A study guide to a designed minibinder for CheA

The target is the chemotaxis protein CheA from Desulfovibrio, possibly a single domain of it.

Target sequence: MQGNDEVRSLFEEESRERLAAIERGLLDLEKHGADADQAMIHGIFREAHSVKAGANLLGLKSIESLAHKLENVLEMIRRGELTPTGRIVSILLEGLDALQDLLEDLDGSESRDISRPLERLARVESLRR

Starting binder sequence, the first "best design so far": SEELESIKEQLEKQAKKGGAFPPRLAKLKLKVLLESEDDEEQKEAIKALINIAEEKEKEMAAQ

Nothing here was measured in a laboratory: the structures and the effects on binding are all computed predictions.

Were the binder to carry Phe21Asn, Arg24Leu and Leu25Phe, how would it fare against the target relative to the best design so far? All three sit on binder helix 2. Phe21 packs against the target's Leu10, Phe11, Glu14 and Arg18; Arg24 touches Leu10 and forms a salt bridge with Glu14; Leu25 nestles among Val7, Leu10, Phe11, Gly54, Leu57 and Leu58. The variant is predicted to be worse, so the starting design stays. The model gives it no reliable placement, so new contacts can't be read. One likely factor is that Leu24 has no charge to offer Glu14.

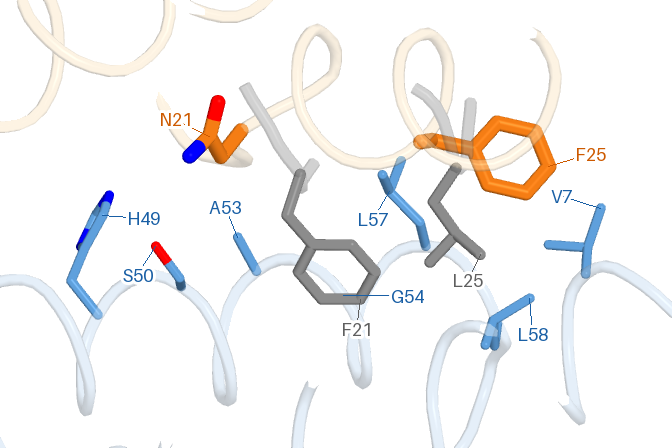
Close-up of Phe21Asn and Leu25Phe, old side chains in gray and new ones in orange, with target residues including Ser50, Ala53, Leu57 and Leu58 in blue. Each close-up shows one of several predicted models, with close polar atoms joined by dashes; the discussion ignores those that don't recur across predictions.

If we introduced Pro22Leu, Ala26Leu and Val32Phe, should we expect the binder to improve? On helix 2 of the binder, Pro22 rests on the target's Ala53, Ala26 on Leu57 and Val32 on Gly3. No, a decline is predicted, and the starting design is kept. Again the pose is too uncertain to show what the new residues touch. All three replacements are larger than the originals, so crowding is a reasonable suspicion, though the mutations can't be judged separately.

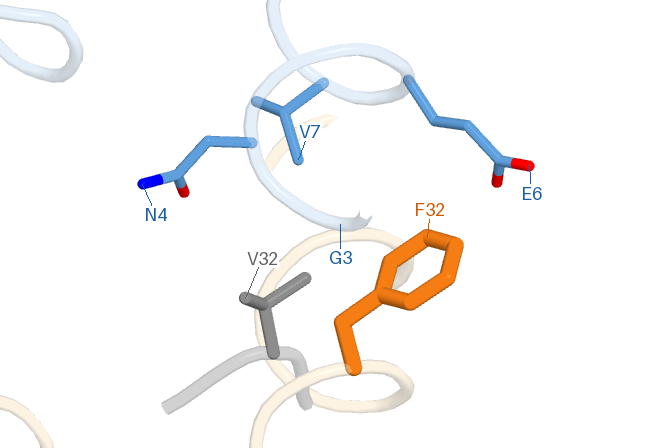
Close-up of Val32Phe, with the target's Gly3, Asn4, Glu6 and Val7.

After Arg24Phe, Leu25Phe and Val32Ile, how well does this binder bind? The starting Arg24 pairs with the target's Glu14 and touches Leu10, Leu25 fills the greasy patch around Leu57, and Val32 lies on Gly3. Probably less well than before, by prediction, so nothing is carried forward. The variant's contacts can't be trusted. Phe24 is bulky and uncharged, which probably costs the attraction to Glu14.

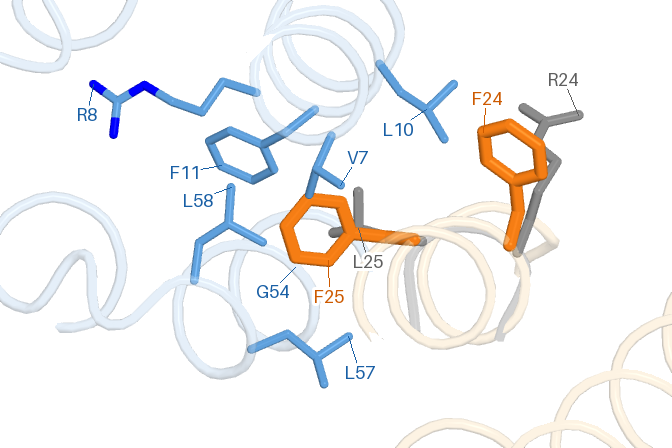
Close-up of Arg24Phe and Leu25Phe, the variant laid onto the earlier design's pose, with target residues including Leu10, Phe11, Leu57 and Leu58.

Please excuse the basic question, but what do Gln10Thr, Arg24Asp and Leu28Lys do to affinity for the target? Gln10, on binder helix 1, packs on the target's Ala53 and Leu57. On helix 2, Arg24 pairs with Glu14, while Leu28 lies against Glu6, Val7 and Leu10. Together they are predicted to reduce it, and the starting design remains the best. No dependable pose emerges. Asp24 would bring a negative charge to the neighborhood of the target's negative Glu14, a plausible source of trouble.

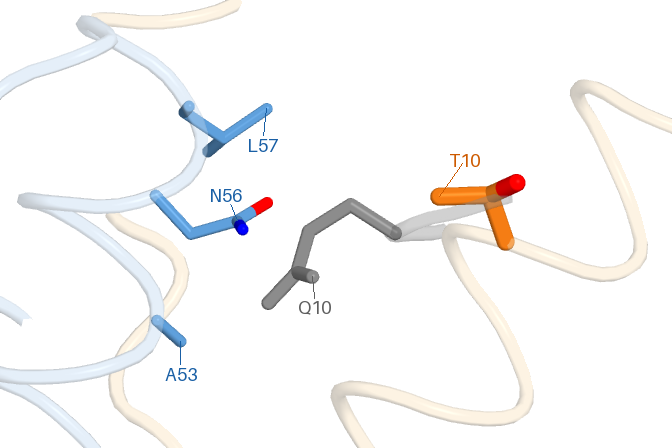
Close-up of Gln10Thr, the variant laid onto the earlier design's pose, with the target's Ala53, Asn56 and Leu57.

Can Gln14Glu with Phe21Asn be regarded as beneficial for engagement of the target? Gln14, in the binder's first loop, only grazes the target's Ala53; Phe21 has the much fuller contact with Leu10, Phe11, Glu14 and Arg18. No, the pair is predicted to be detrimental, and the best design so far is unchanged. The modelled placement is unreliable. Asn is smaller and more polar than Phe, so it probably fills that nonpolar contact poorly, but Gln14Glu may contribute too.

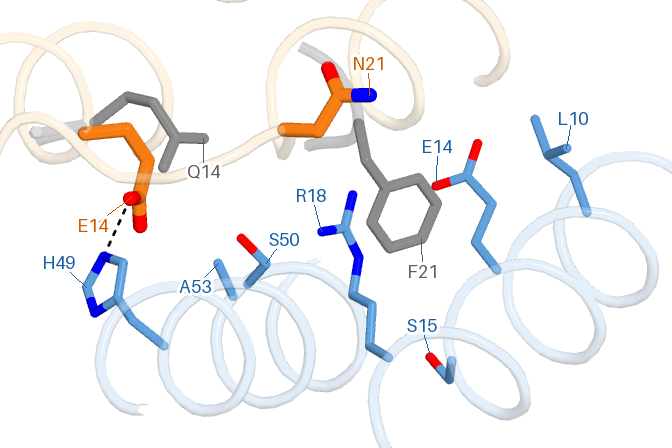
Close-up of Gln14Glu and Phe21Asn, with target residues including Leu10, Glu14, Arg18 and Ala53.

Before I put Ile7Phe and Phe21Met on the order sheet, tell me: do they hurt binding to the target? Ile7, on binder helix 1, packs on the target's Leu57, and Phe21 covers Leu10, Phe11, Glu14 and Arg18. Yes, binding is predicted to suffer, and the starting design holds its place. No clear set of new contacts can be given. Met is greasy but lacks an aromatic ring, so greasiness alone may not replace Phe21; the larger Phe7 could also be at fault.

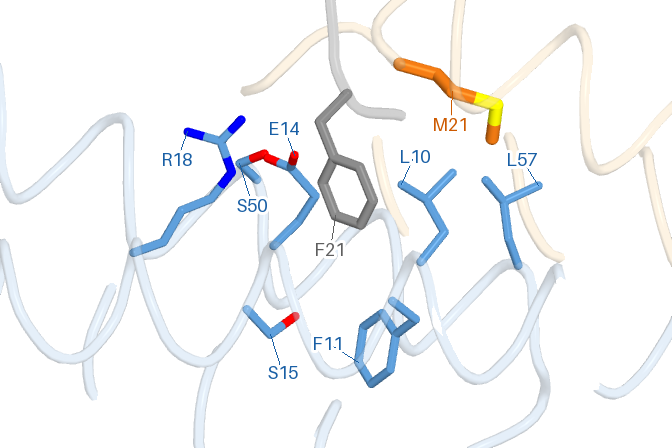
Close-up of Phe21Met, the variant laid onto the earlier design's pose, with target residues including Leu10, Phe11, Glu14 and Arg18.

Were the binder to carry Gln14Leu, Phe21Gln and Leu25His, how would it fare against the best design so far? Gln14 brushes the target's Ala53, while Phe21 and Leu25 both pack on Leu10 and Phe11, with Leu25 reaching Leu57 and Leu58 as well. Likely worse, according to the prediction, so the starting design continues. The pose can't be read with confidence. Gln and His are more polar than the residues they replace, a probable mismatch with these nonpolar neighbors.

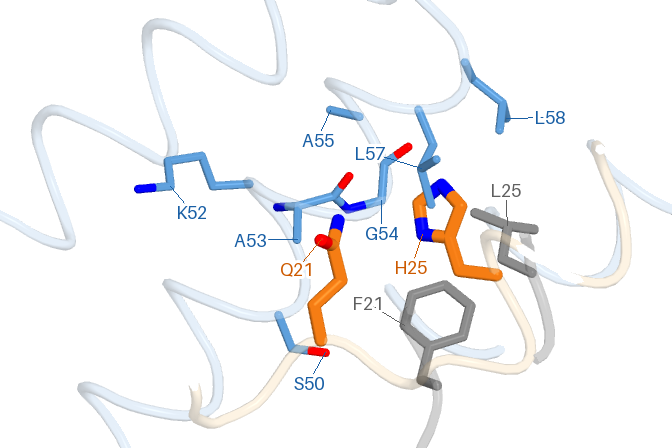
Close-up of Phe21Gln and Leu25His, the variant laid onto the earlier design's pose, with target residues including Ala53, Gly54, Leu57 and Leu58.

If we introduced Gln10Trp, Phe21Trp and Arg24Tyr, should we expect the binder to improve? Gln10 packs on the target's Ala53 and Leu57, Phe21 on Leu10, Phe11, Glu14 and Arg18, and Arg24 pairs with Glu14. No, a decline is predicted, and none of the three is kept. The variant's position on the target is unclear. Trp keeps an aromatic ring at position 21 but is larger, and Tyr24 gives up the positive charge; either could matter.

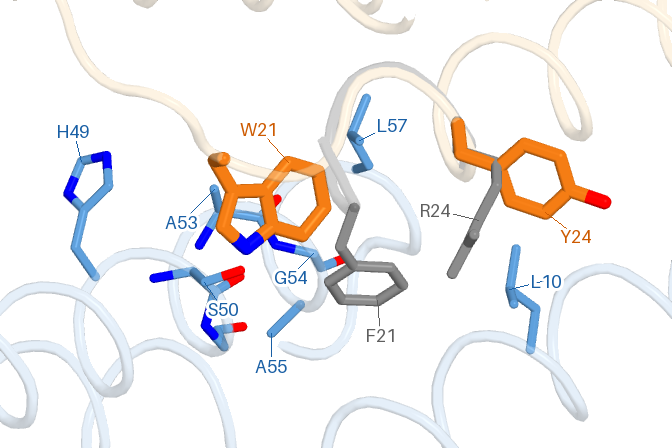
Close-up of Phe21Trp and Arg24Tyr, the variant laid onto the earlier design's pose, with target residues including Leu10, His49, Ala53 and Leu57.

After Ile7Leu and Arg24Lys, how well does this binder bind? Ile7 packs on the target's Leu57; Arg24 touches Leu10 and forms the salt bridge with Glu14. Probably about as well as before, by prediction, and the starting design is retained. Leu7 still packs on Leu57 and Lys24 on Leu10, though the Glu14 salt bridge is gone. The pose shifts: Ala20's backbone gains a hydrogen bond to Ser50, while Lys17 loses His49 and Phe21 loses Phe11 and Glu14. Both swaps preserve the general character of the side chain, which may explain the small effect.

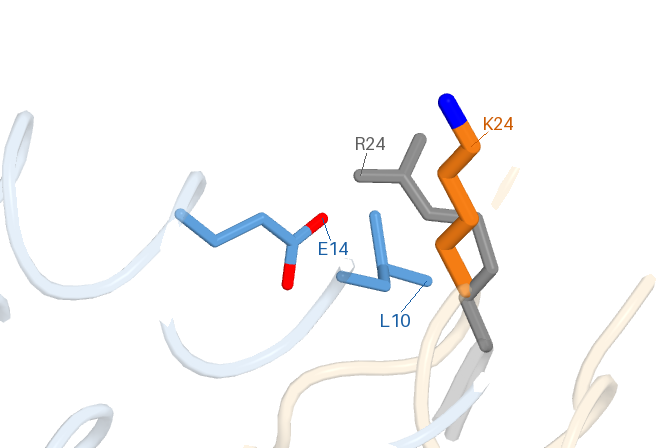
Close-up of Arg24Lys, with the target's Leu10 and Glu14.

Please excuse the basic question, but what do Pro22Arg and Lys29Leu do to affinity for the target? Both lie on binder helix 2, where Pro22 rests on the target's Ala53 and Lys29 on Val7. They are predicted to reduce it, so the starting design stays. The model doesn't settle on a trustworthy pose. A long, charged Arg seems a poor substitute for Pro beside small, nonpolar Ala53, but this variant alone can't clear Lys29Leu.

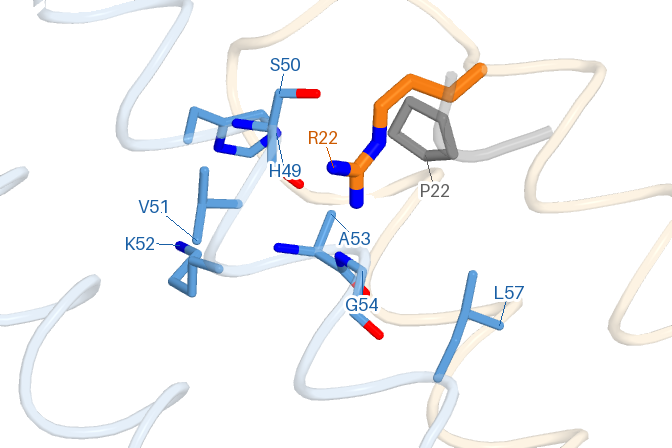
Close-up of Pro22Arg, the variant laid onto the earlier design's pose, with target residues including His49, Ser50, Ala53 and Leu57.

Can Gln14Ser, Lys29Phe and Val32Asp be regarded as beneficial for engagement of the target? Gln14 grazes the target's Ala53, Lys29 packs on Val7 and Val32 on Gly3. No, they are predicted to be inconsequential, and the starting design is kept. Ser14 has no steady contact, Phe29 moves to Leu57, and Asp32 still packs on Gly3. Ala20 gains His49 and a backbone hydrogen bond to Ser50, and Phe21 gains Ala53 but loses Phe11 and Glu14; Lys17 loses His49. Gains and losses may roughly cancel.

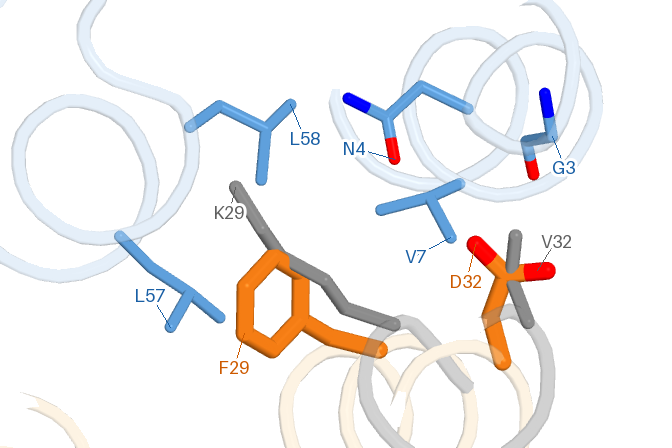
Close-up of Lys29Phe and Val32Asp, with the target's Gly3, Asn4, Val7, Leu57 and Leu58.

Before I put Arg24Ser, Leu25Phe and Leu28Ala on the order sheet, tell me: do they hurt binding to the target? Arg24 pairs with the target's Glu14, Leu25 packs among Leu10, Phe11, Leu57 and others, and Leu28 touches Glu6, Val7 and Leu10. Yes, binding is predicted to suffer, and the starting design remains. No new contact is modelled dependably. Ser24 is short and uncharged, so losing the attraction to Glu14 is one likely cost.

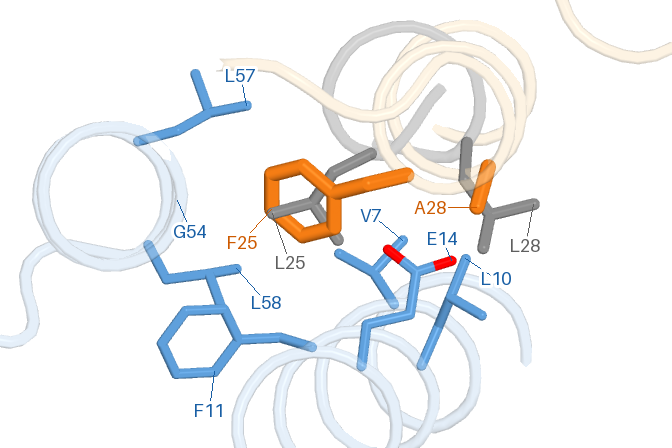
Close-up of Leu25Phe and Leu28Ala, with target residues including Val7, Leu10, Phe11 and Leu57.

Were the binder to carry Gln10Glu and Leu25Ile, how would it fare against the best design so far? Gln10 packs on the target's Ala53 and Leu57, and Leu25 on Val7, Leu10, Phe11, Gly54, Leu57 and Leu58. Likely worse, by prediction, so neither mutation is adopted. The pose is uncertain, and the contacts don't explain the result: Ile is as greasy as Leu and the same size, differing only in shape.

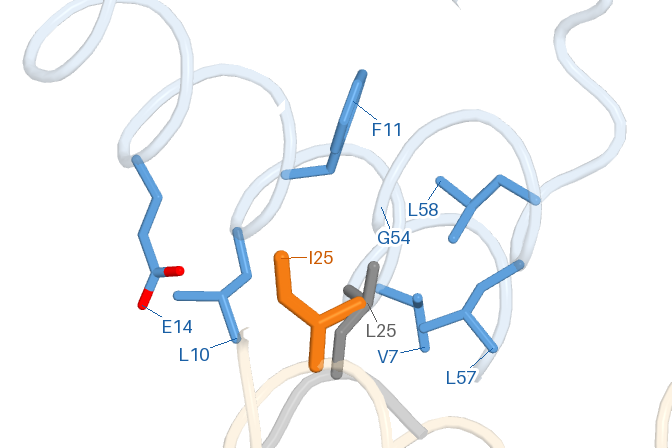
Close-up of Leu25Ile, with target residues including Val7, Leu10, Phe11 and Leu57.

If we introduced Ile7Ser, Leu25Ala and Leu28Glu, should we expect the binder to improve? Ile7 packs on the target's Leu57, Leu25 on a wide patch including Leu57 and Leu58, and Leu28 on Glu6, Val7 and Leu10. No, a decline is predicted, and the starting design stands. The variant can't be placed reliably. The three mutations together strip away much greasy surface, which probably weakens the nonpolar contact.

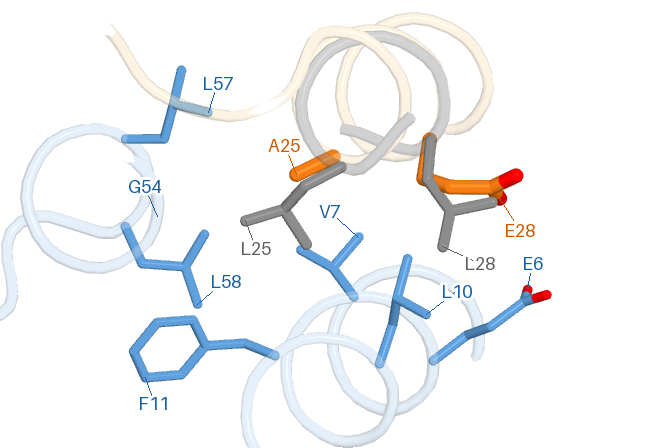
Close-up of Leu25Ala and Leu28Glu, the variant laid onto the earlier design's pose, with target residues including Glu6, Val7, Leu10 and Leu57.

After Ser6Arg, Gln10Glu and Lys29Leu, how well does this binder bind? Ser6, on helix 1, has no steady contact; Gln10 packs on the target's Ala53 and Leu57, and Lys29 on Val7. Probably better than before, by prediction, and this variant becomes the best design so far. Arg6's side chain hydrogen-bonds to Asn56 and to the backbone of Asn56 and Leu57. Glu10 packs on Asn56 and Leu57, and Leu29 on Val7 and Leu57. Lys17 loses His49, and Phe21 loses Phe11 and Glu14. The new polar bonds and greasy contact plausibly outweigh those losses, though credit can't be divided.

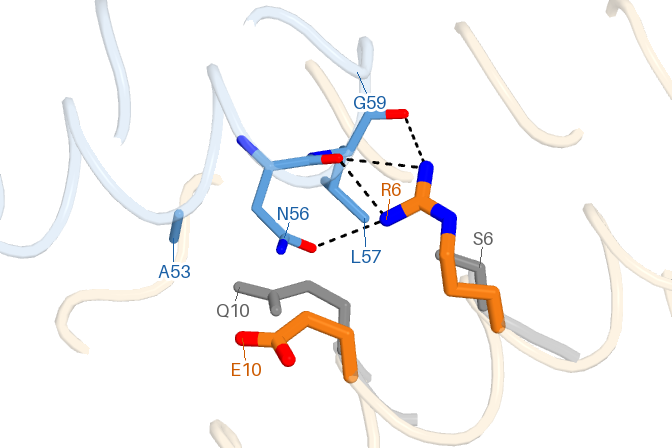
Close-up of Ser6Arg and Gln10Glu, with the target's Ala53, Asn56, Leu57 and Gly59.

Please excuse the basic question, but what do Arg6Glu, Glu10Asp and Leu28Met do to affinity for the target? In the new best design, Arg6 makes those hydrogen bonds around Asn56 and Leu57, Glu10 packs on the same two residues, and Leu28 touches Glu6, Val7 and Leu10. They are predicted to reduce it by a large margin, so the Arg6 design is kept. No trustworthy pose remains. Glu6 reverses the charge of Arg6 and probably can't replace its bonds, but the other two mutations may share the blame.

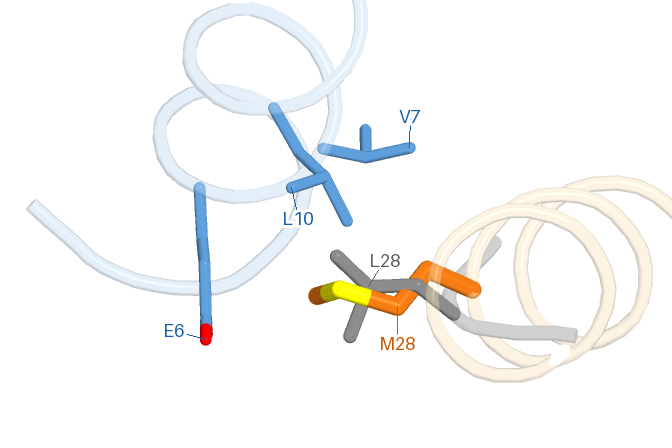
Close-up of Leu28Met, with the target's Glu6, Val7 and Leu10.

Can Ile7Val, Gly19Asp and Ala20Gly be regarded as beneficial for engagement of the target? Ile7 now only skims the target's Leu57, loop residue Gly19 has no steady contact, and Ala20, at the start of helix 2, lightly meets Arg46, His49 and Ser50. Yes, they are predicted to be beneficial, and all three are carried forward. Val7 packs on Leu57, Asp19 on Phe45 and His49, and Gly20's backbone hydrogen-bonds to His49. Glu10 gains Ala53 and a hydrogen bond to Asn56, and Phe21's backbone bonds to Ser50. The added contacts fit the gain, without isolating its source.

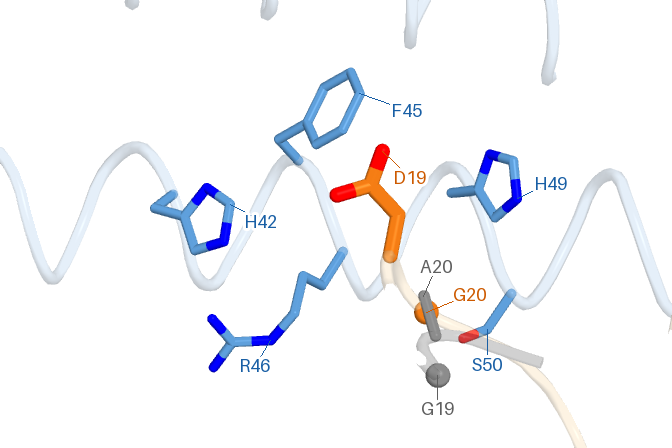
Close-up of Gly19Asp and Ala20Gly, with the target's His42, Phe45, Arg46, His49 and Ser50.

Before I put Lys17Asn, Leu28Ala and Asp38Thr on the order sheet, tell me: do they hurt binding to the target? Lys17 and Asp38, both in loops, have no steady contact, while helix 2's Leu28 packs on the target's Glu6, Val7 and Leu10. No, they are predicted to help, and the variant becomes the best design so far. Asn17 and Thr38 still make no steady contact, and Ala28 only lightly meets Val7 and Leu10. Asp19 also loses Phe45, and Leu29 loses Val7. The contacts don't explain this improvement.

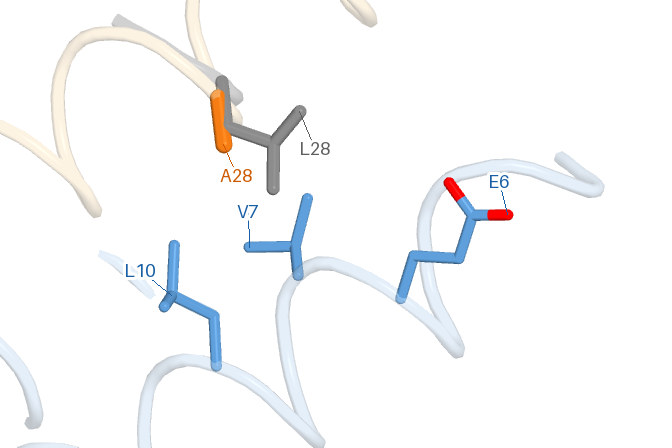
Close-up of Leu28Ala, with the target's Glu6, Val7 and Leu10.

Were the binder to carry Leu33Met and Ile50Leu, how would it fare against the best design so far? Leu33 is on helix 2 and Ile50 on helix 3, and neither has a steady contact with the target. Likely better, by prediction, so both are kept. Met33 and Leu50 don't touch the target either. Elsewhere, Asp19 gains a salt bridge with Arg18 and a hydrogen bond to Ser50, though it sits near the like-charged Glu47 and loses His49. Arg6 no longer packs on Asn56, and Phe21's backbone loses its bond to Ser50. Asp19's new partners may help, but how the distant mutations bring this about is unclear.

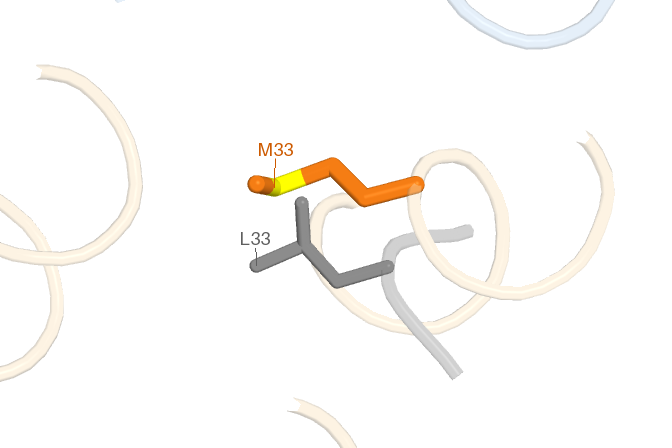
Close-up of Leu33Met, with no target residue near enough to be drawn.

That last variant is the overall best, predicted to be far better than the starting design, with a confidently modelled interface.

Final binder sequence: SEELERVKEELEKQAKNGDGFPPRLAKALLKVMLESETDEEQKEAIKALLNIAEEKEKEMAAQ

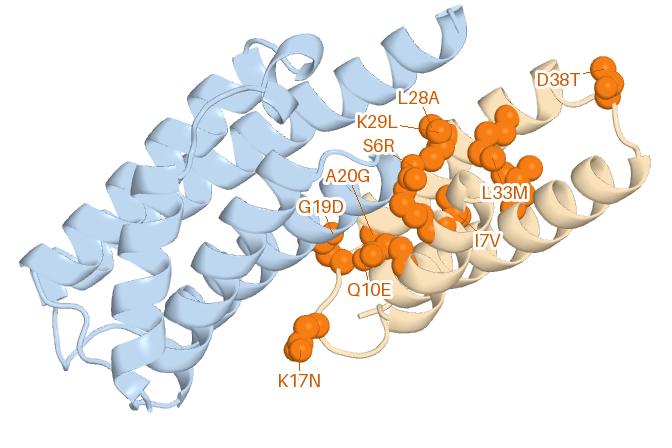
The whole final complex, with the target in pale blue, the binder in pale orange and the side chains that differ from the start as orange spheres.

What, then, does this target want from a binder? The predictions favor a greasy center on helix 2. Phe21 and Leu25 meet the target's Leu10 and Phe11, with Leu25 extending to Leu57 and Leu58. Every variant that replaces either residue is predicted to be worse, even with other greasy side chains, although each carries other mutations too. Position 24 favors a positive charge near Glu14: Arg is kept, Lys appears tolerable, and every uncharged or negative replacement comes in a losing combination. Pro22 and Ala26 are best left alone, on thinner evidence.

On helix 1, position 7 favors a modest greasy side chain against Leu57; Val and Leu are tolerated or better, whereas Phe and Ser appear only in declines. Arg6 and Glu10 suit the polar edge at Asn56, and Glu10's earlier failure alongside Leu25Ile points suspicion at the latter. Likewise, Leu29 fits the best design despite failing beside Pro22Arg. Asp19 can pair with Arg18, though nearby Glu47 is a caution. Position 28 depends on its setting: Ala appears in both a decline and an improvement. Above all, avoid polar replacements in the greasy center and negative charge facing Glu14, and treat lessons from combined mutations as provisional.